Minibinder mutations against a nematode globin

The binder covered a largely helical surface of a globin domain-containing protein from Ascaridoidea. That surface took in a mostly nonpolar stretch near the target's N-terminus and the faces of later helices, where hydrophobic side chains lay among charged and polar ones. The binder was a 63-residue minibinder with three helices.

Target sequence: MHSMLSTIRGAIDLDASKINEQQSLTSKEKKTLQNHWPMMMECNPELFKKAWIRSAQRSTSIKKAFGMEENEDPEKNEQFMKLPLTIENFFKELIIDCECDERKIRPKCEQLGARHIDFSGRGFHSNFWDIFLVCMMEVIGECSMKCSENQKRVCVLAWNRLLNAVVKDMRAGYDNRRRSIGHRKSKQDE

Starting binder: MSFLDEVRKNIDKMTIDQLRYALWKLVVMFSQNPNMSPEEKKEFRKVIKKIIKAIEKLEKKEQ

Here is the predicted structure of the unmutated complex.
């Protein structure tokens, strides 16, 4: 039996193979996402809307970033409710048009991530993407799917790997842009 | 001791990379277990929420 310290080190230590596992899709997983997309959207037309609303319900900081009061119903905010279709179309582009190819996905995610710097003055934090990832995975786990339980488990894991890769690349783009702006501002002050 | 318990116990000692890895793993466990009891779901959500707050704290210190 492992000691408490050994168990902790083994359980929470980052490992290159485990990091790769969480962010890499196999060719079969990419095909699974592509093949299941039409069925998932047909059976769950409000998938992205549900995840988006749930994200705001779980974070007063997200509500604040959209100018909402803490107790405001996100569904009644017109500006906030314009985003689910945009988000859906973005993922359709990644899954269908890009075929989940990391080389095509990465620059799109980095660019989108960098564009979020425009919202940092309104209280945007990159952990908003972690909250969205959690809410997306909850909603995906709740989805109706016309497939076997085993196929659903593969699909859920593939979605999780895609979302993690997307959030990582978005964060990279955001952080790079933020550092670039900070450098220019420091130069201006001299 | 379960992975959830180990994370909960050690959140304050974890780096941002460790916190993001733990978040990923807990979310996979949560999403792939359709038979999780309401009590188990509540415990997973509590730890996930703590991880997100811990990440936020570390990012603010970076600034």

All structures and outcomes here were computed, so every change in binding is a prediction and none was measured. Each variant was made from the working design, the best so far, and compared with it. Mutations are always on the binder.

With I52→F, the binder was predicted to hold the target about as firmly. In the third helix, the ring kept isoleucine's contact with target I131 and added D130, but binder I48 and E56 lost their packing on target V134 and N127. Gains and losses may have cancelled, and the mutation was not kept.

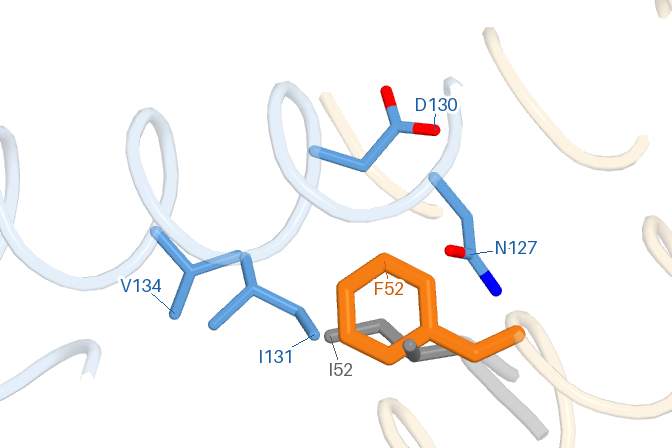
I52→F near target D130 and I131, with the old side chain gray, the new one orange and target residues blue. In every panel, a dashed line is a polar contact in that particular model; the text goes by what most predictions agree on, which may be fewer bonds.

There was reason to expect that E6→Y, K9→Q and Q63→T together made binding weaker. In the first helix, position 6 moved from target T7 to A11 and position 9 lost a faint contact with M4, while the C-terminal residue still only grazed target R178. These small changes did not clearly explain the decline.

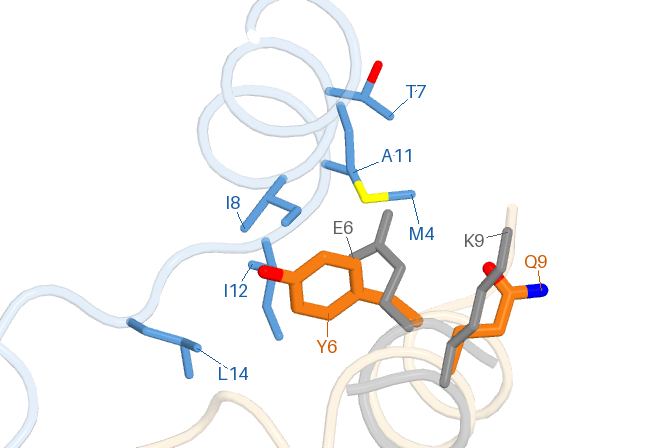
E6→Y and K9→Q near target M4, T7 and A11.

D17→Q, Y21→F and I55→V left the binder's predicted hold looser. Position 17 had no lasting contact either way. Without its hydroxyl, the ring at 21 in the second helix moved from target L14 to I19, and the shorter valine in the third no longer brushed N127 and D130. Binder L23 and V27 also came off target V134, a loss of nonpolar packing that may have mattered.

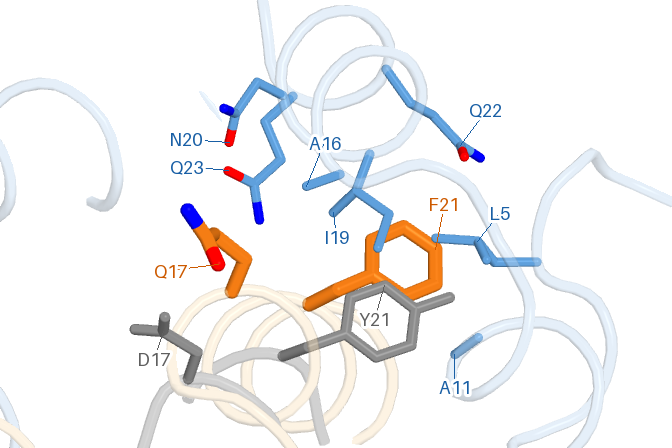
Y21→F and D17→Q near target A11, I19 and Q22.

Q18→W was likely a large setback. The glutamine, early in the second helix, had rested against L14 in a target loop, and with tryptophan the binder could not be placed reliably. The indole may have been too bulky for that spot.

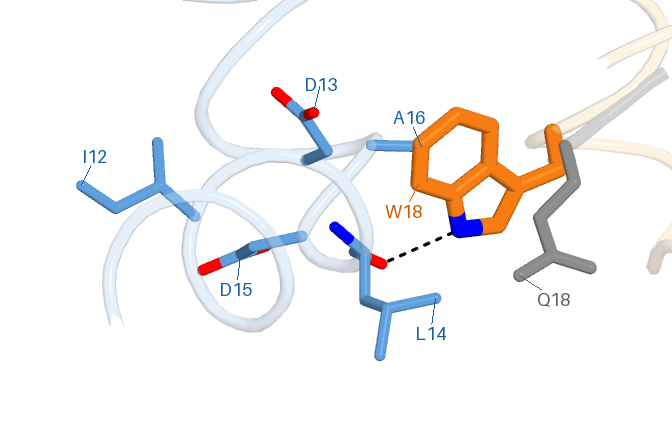
Q18→W beside target I12, D13 and L14.

Computationally, the binder carrying E6→K, R20→K and I48→V bound comparably to the working design, which stayed unchanged. In the second helix, R20 had lain against target R171, a like charge. Lysine remained near it but formed a salt bridge with D130 and a hydrogen bond to N127. The binder shifted, position 6 left target T7, and position 48 traded V134 for R58, so the new polar contacts may have been offset.

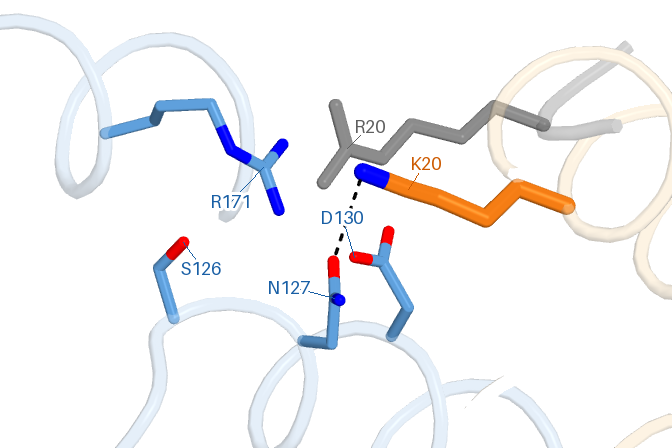
R20→K among target N127, D130 and R171.

With E6→L, the modelled binder held the target about as firmly. Leucine lay on target A11 where glutamate had lain on T7, while binder V27 lost target V134. A nonpolar side chain here offered no evident advantage and was not adopted.

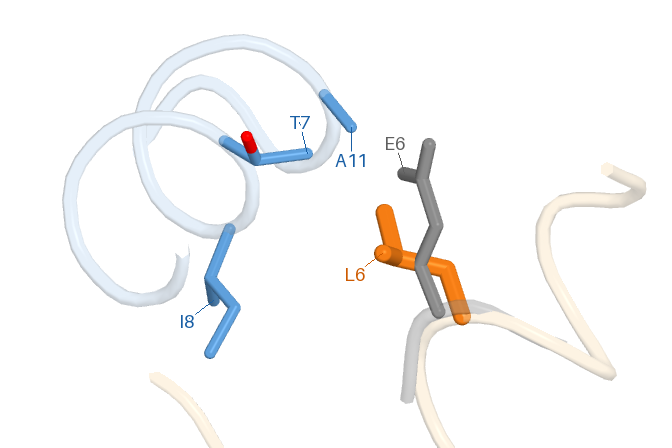
E6→L near target T7, I8 and A11.

There was reason to expect that R20→D, S31→F and R45→W made binding much weaker. No dependable arrangement of the complex emerged. The mutations removed the arginine beside target R171, a second-helix serine that hydrogen-bonded to the backbone of target M137, and a third-helix salt bridge to target E138. Their separate costs could not be told apart.

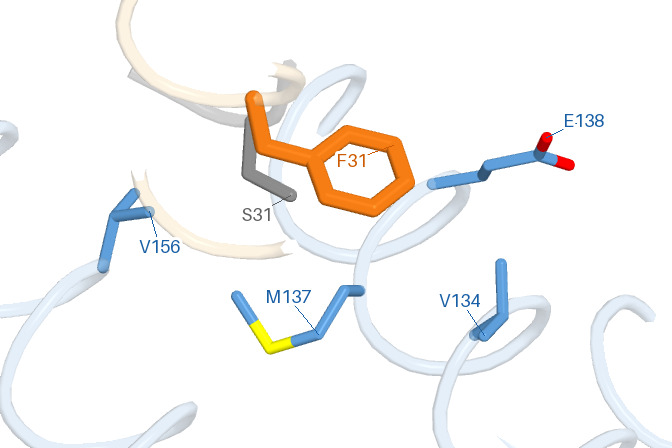
S31→F near target V134, M137 and E138.

L23→F, E56→Q and E59→Q left the predicted hold looser, with the binder's position uncertain. In the second helix, L23 had packed against target D130 and V134. In the third, E56 had touched target N127 and E59 had hydrogen-bonded to S126. Crowding by the ring or the loss of the carboxylates could have been responsible.

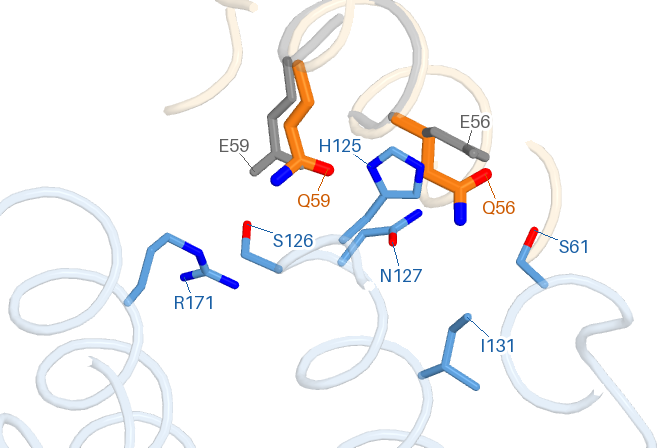
E59→Q and E56→Q near target S126 and N127, with the variant laid onto the earlier design's pose.

Q18→S was likely a setback. Serine lost glutamine's packing on target L14 and only skimmed I12 and D13. Taken with the tryptophan result, this suggested that the site needed some reach but could not accept great bulk.

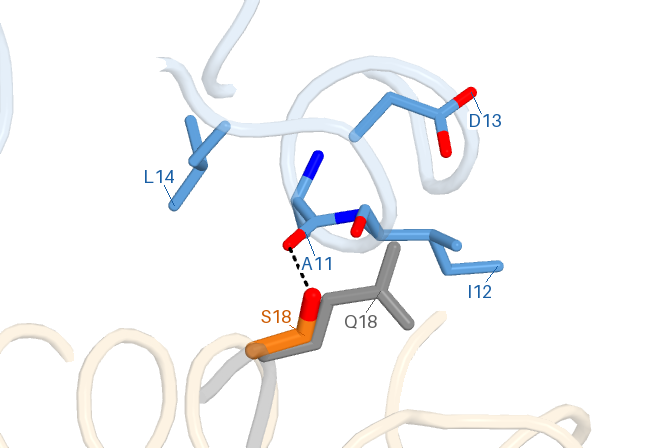
Q18→S beside target I12, D13 and L14.

Computationally, the binder carrying R20→F, I52→L and E59→A bound far less favorably than the working design, and its placement was unreliable. The original residues had contacted target R171, I131 and S126, respectively. Alanine could not keep the side-chain hydrogen bond to S126, but no single mutation could be blamed.

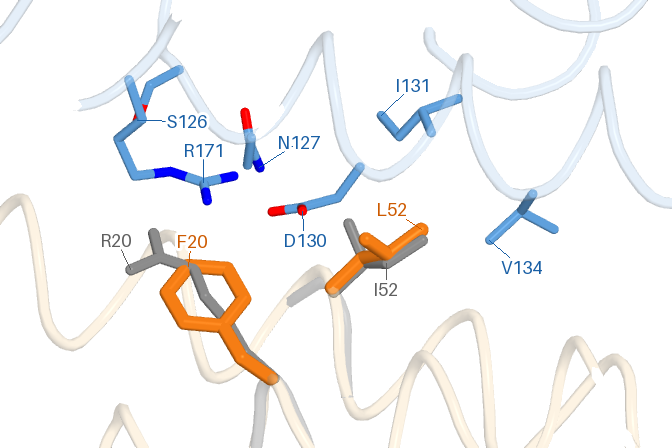
R20→F and I52→L near target D130, I131 and R171, with the variant laid onto the earlier design's pose.

With W24→H, the binder was predicted to hold the target more firmly, and this became the working design. Midway along the second helix, tryptophan had packed on target Q22 and N164 and hydrogen-bonded to N160. Histidine packed on L133 and N164 and hydrogen-bonded to N164. Binder R20 also gained a salt bridge to target D130, as binder L23 lost contact with that aspartate. The smaller ring may have let the helix seat better.

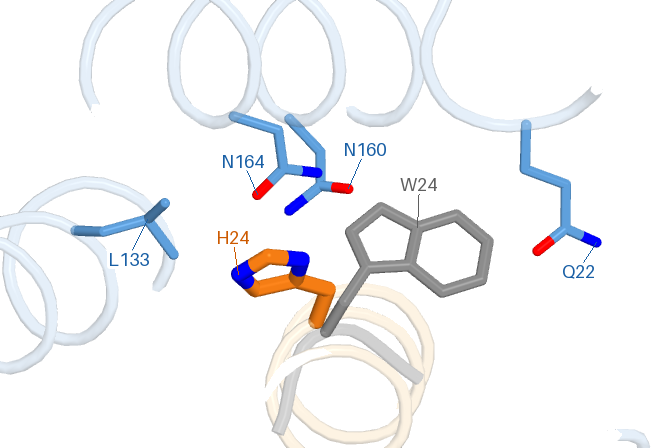
W24→H among target Q22, L133, N160 and N164.

There was reason to expect that S31→Q made binding weaker. Glutamine still touched target M137 but lost serine's hydrogen bond to its backbone. The flanking binder residues F30 and Q32 came off target E138 and V156, as though the longer side chain propped this end of the helix away.

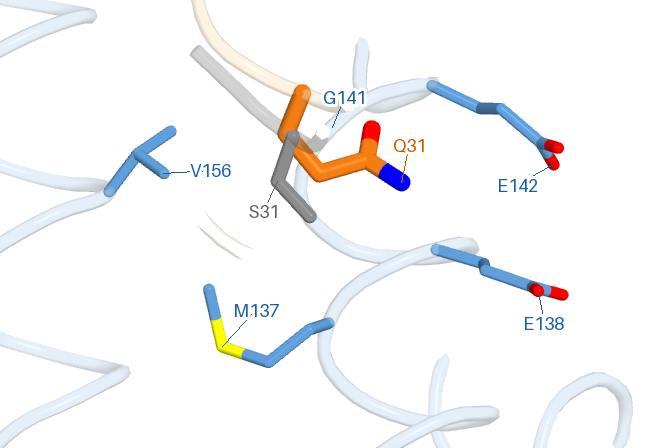
S31→Q near target M137, E138 and V156.

L23→R left the predicted hold far looser, and no trustworthy model of the complex resulted. Leucine had covered target V134. Arginine probably put a charge where the interface needed a nonpolar group, even with target D130 nearby.

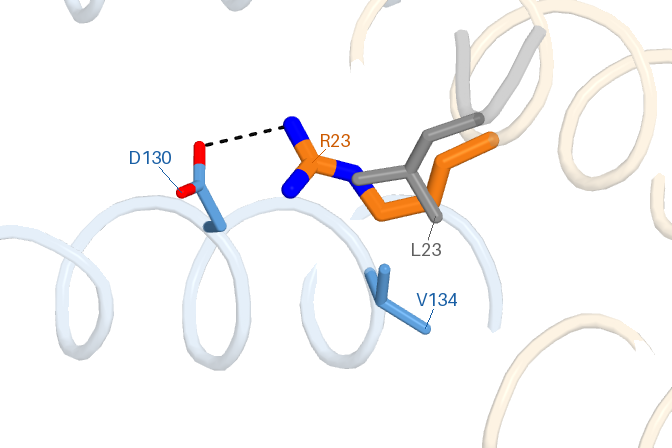
L23→R near target D130 and V134.

A22→L, F44→Y and I52→L together were likely an improvement, and all were carried forward. Neither A22 in the second helix nor F44 in the third had made lasting target contact. L22 now reached target T7, I8 and A11, Y44 hydrogen-bonded to E138, and L52 added D130 to its contact with I131. The binder shifted, bringing its F3 onto target M4 and L5 and taking its Q18 off L14. Wider coverage of the N-terminal nonpolar patch was a plausible cause, though no mutation was isolated.

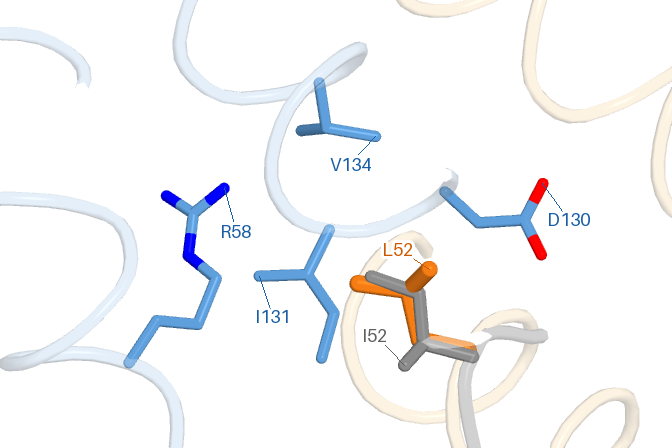
I52→L near target D130, I131 and V134.

Computationally, the binder carrying F3→Y, H24→G and P34→G bound more favorably, and it became the working design. In the first helix, Y3 kept target M4 and I8 but gave up L5. G24 lost histidine's contacts with target L133 and N164 and only grazed Q22 and N160, while loop position 34 still had no lasting contact. Binder Q18 regained target L14, and binder Y21 gained packing on K18 and a hydrogen bond from its own backbone to target Q22. Removing the side chain at 24 may have allowed this settling, but the gain belonged to the set.

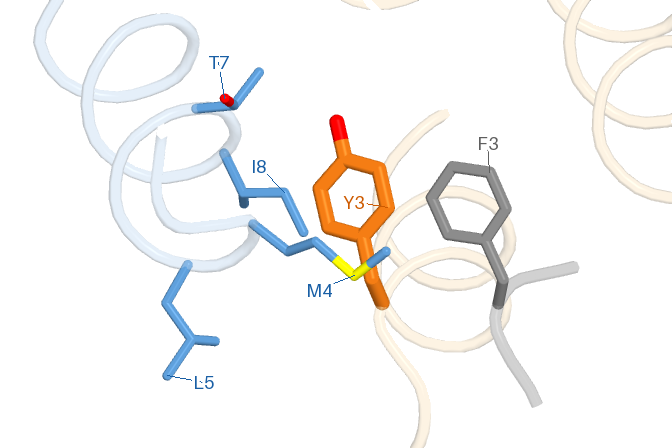
F3→Y near target M4, L5 and I8, with the old binder laid onto the new pose.

With S31→H, the binder was predicted to hold the target much less firmly. The ring touched target M137, E138 and G141 but lacked serine's hydrogen bond to the M137 backbone. The binder shifted, and distant contacts broke, including those of its Y3 with target M4 and its Q18 with the I12 backbone. Extra local packing apparently could not make up for the disturbed fit.

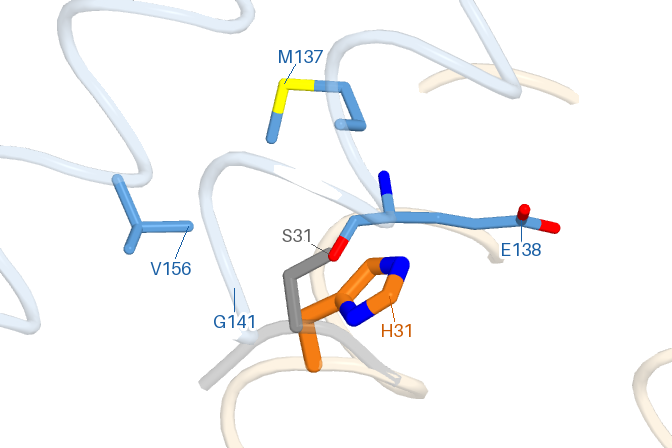
S31→H near target M137, E138 and G141.

There was reason to expect that V27→T, S31→Q and E59→D made binding much weaker. In the second helix, T27 kept valine's packing on target V134 and M137 and added a hydrogen bond to N160. The shorter D59 still hydrogen-bonded to target S126 and N127 but no longer packed on them. Q31 again lacked the bond to the target M137 backbone, and binder Y21 lost target K18 and its bond to Q22. S31→Q had been unfavorable alone in an earlier design, so it probably contributed.

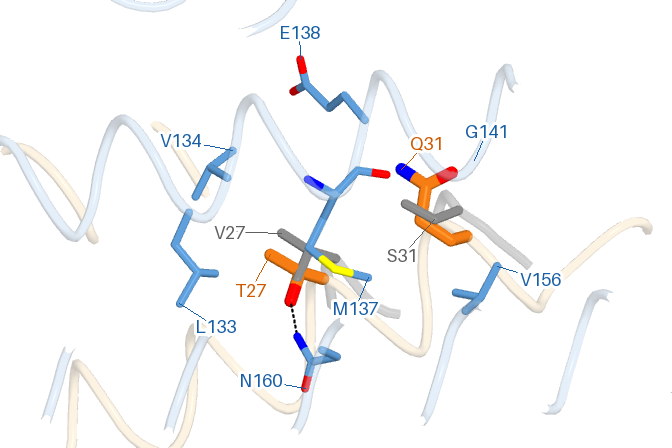
S31→Q and V27→T near target V134, M137 and N160.

Y3→F, Y21→K and S31→Y left the predicted hold far looser. F3 exchanged target M4 for L5 and kept I8. Y21 had lain across target A11, L14, K18 and Q22, whereas lysine found no lasting partner, perhaps partly because K18 shared its charge. Y31 touched target M137 and E138 without the backbone hydrogen bond, and the binder shifted. The losses at 21 and 31 were both plausible causes.

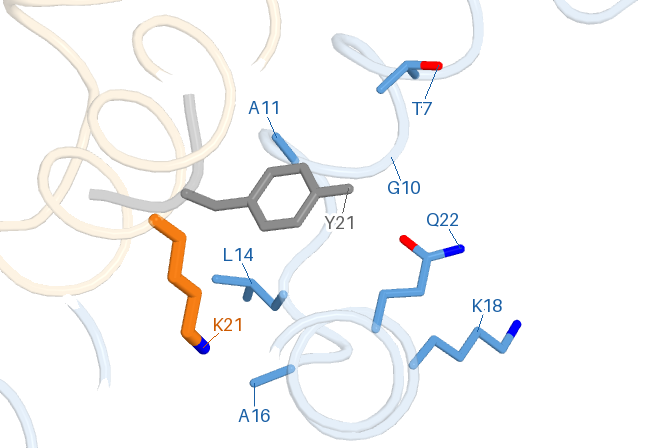
Y21→K near target A11, L14, K18 and Q22.

The best design overall carried F3→Y, A22→L, W24→G, P34→G, F44→Y and I52→L. It was predicted to bind far better than the starting binder, and its interface was modelled with confidence, although the contact between its Y44 and target E138 no longer featured.

Final binder: MSYLDEVRKNIDKMTIDQLRYLLGKLVVMFSQNGNMSPEEKKEYRKVIKKILKAIEKLEKKEQ

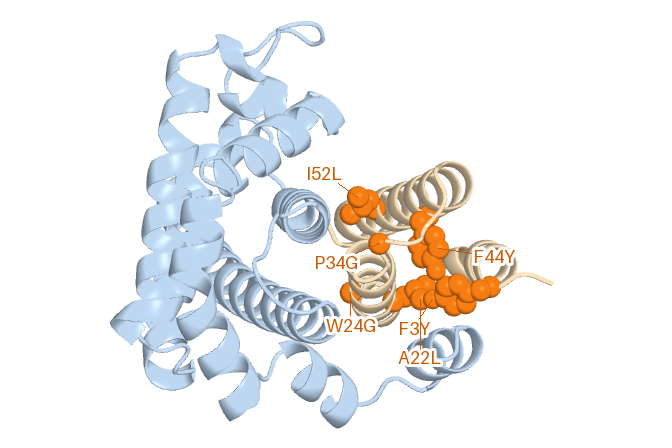
The whole final complex, with the target pale blue, the binder pale orange and side chains that differ from the start as orange spheres.

The predictions favored an interface carried by the binder's second helix. Position 31 needed serine, small and able to hydrogen-bond to the backbone of target M137, and every variant with a larger residue there fared worse. Nonpolar L23 and V27 covered target V134, and glutamine at 18 suited the I12 backbone and L14 better than serine or tryptophan did. Position 24 favored something smaller than tryptophan, with histidine supported on its own and glycine only in combination.

With less direct evidence, the predictions also favored binder Y21 against target A11, L14, K18 and Q22, and binder Y3 and L22 on the patch formed by target M4, I8 and A11. The best design kept a positive residue at 20 beside target D130, a hydrophobic one at 52 on I131, and glutamate at 59 against S126 and N127. The changes most clearly disfavored were bulk at binder positions 18 and 31 and arginine at 23, and extra local contacts were a poor guide when the rest of the binder lost its fit.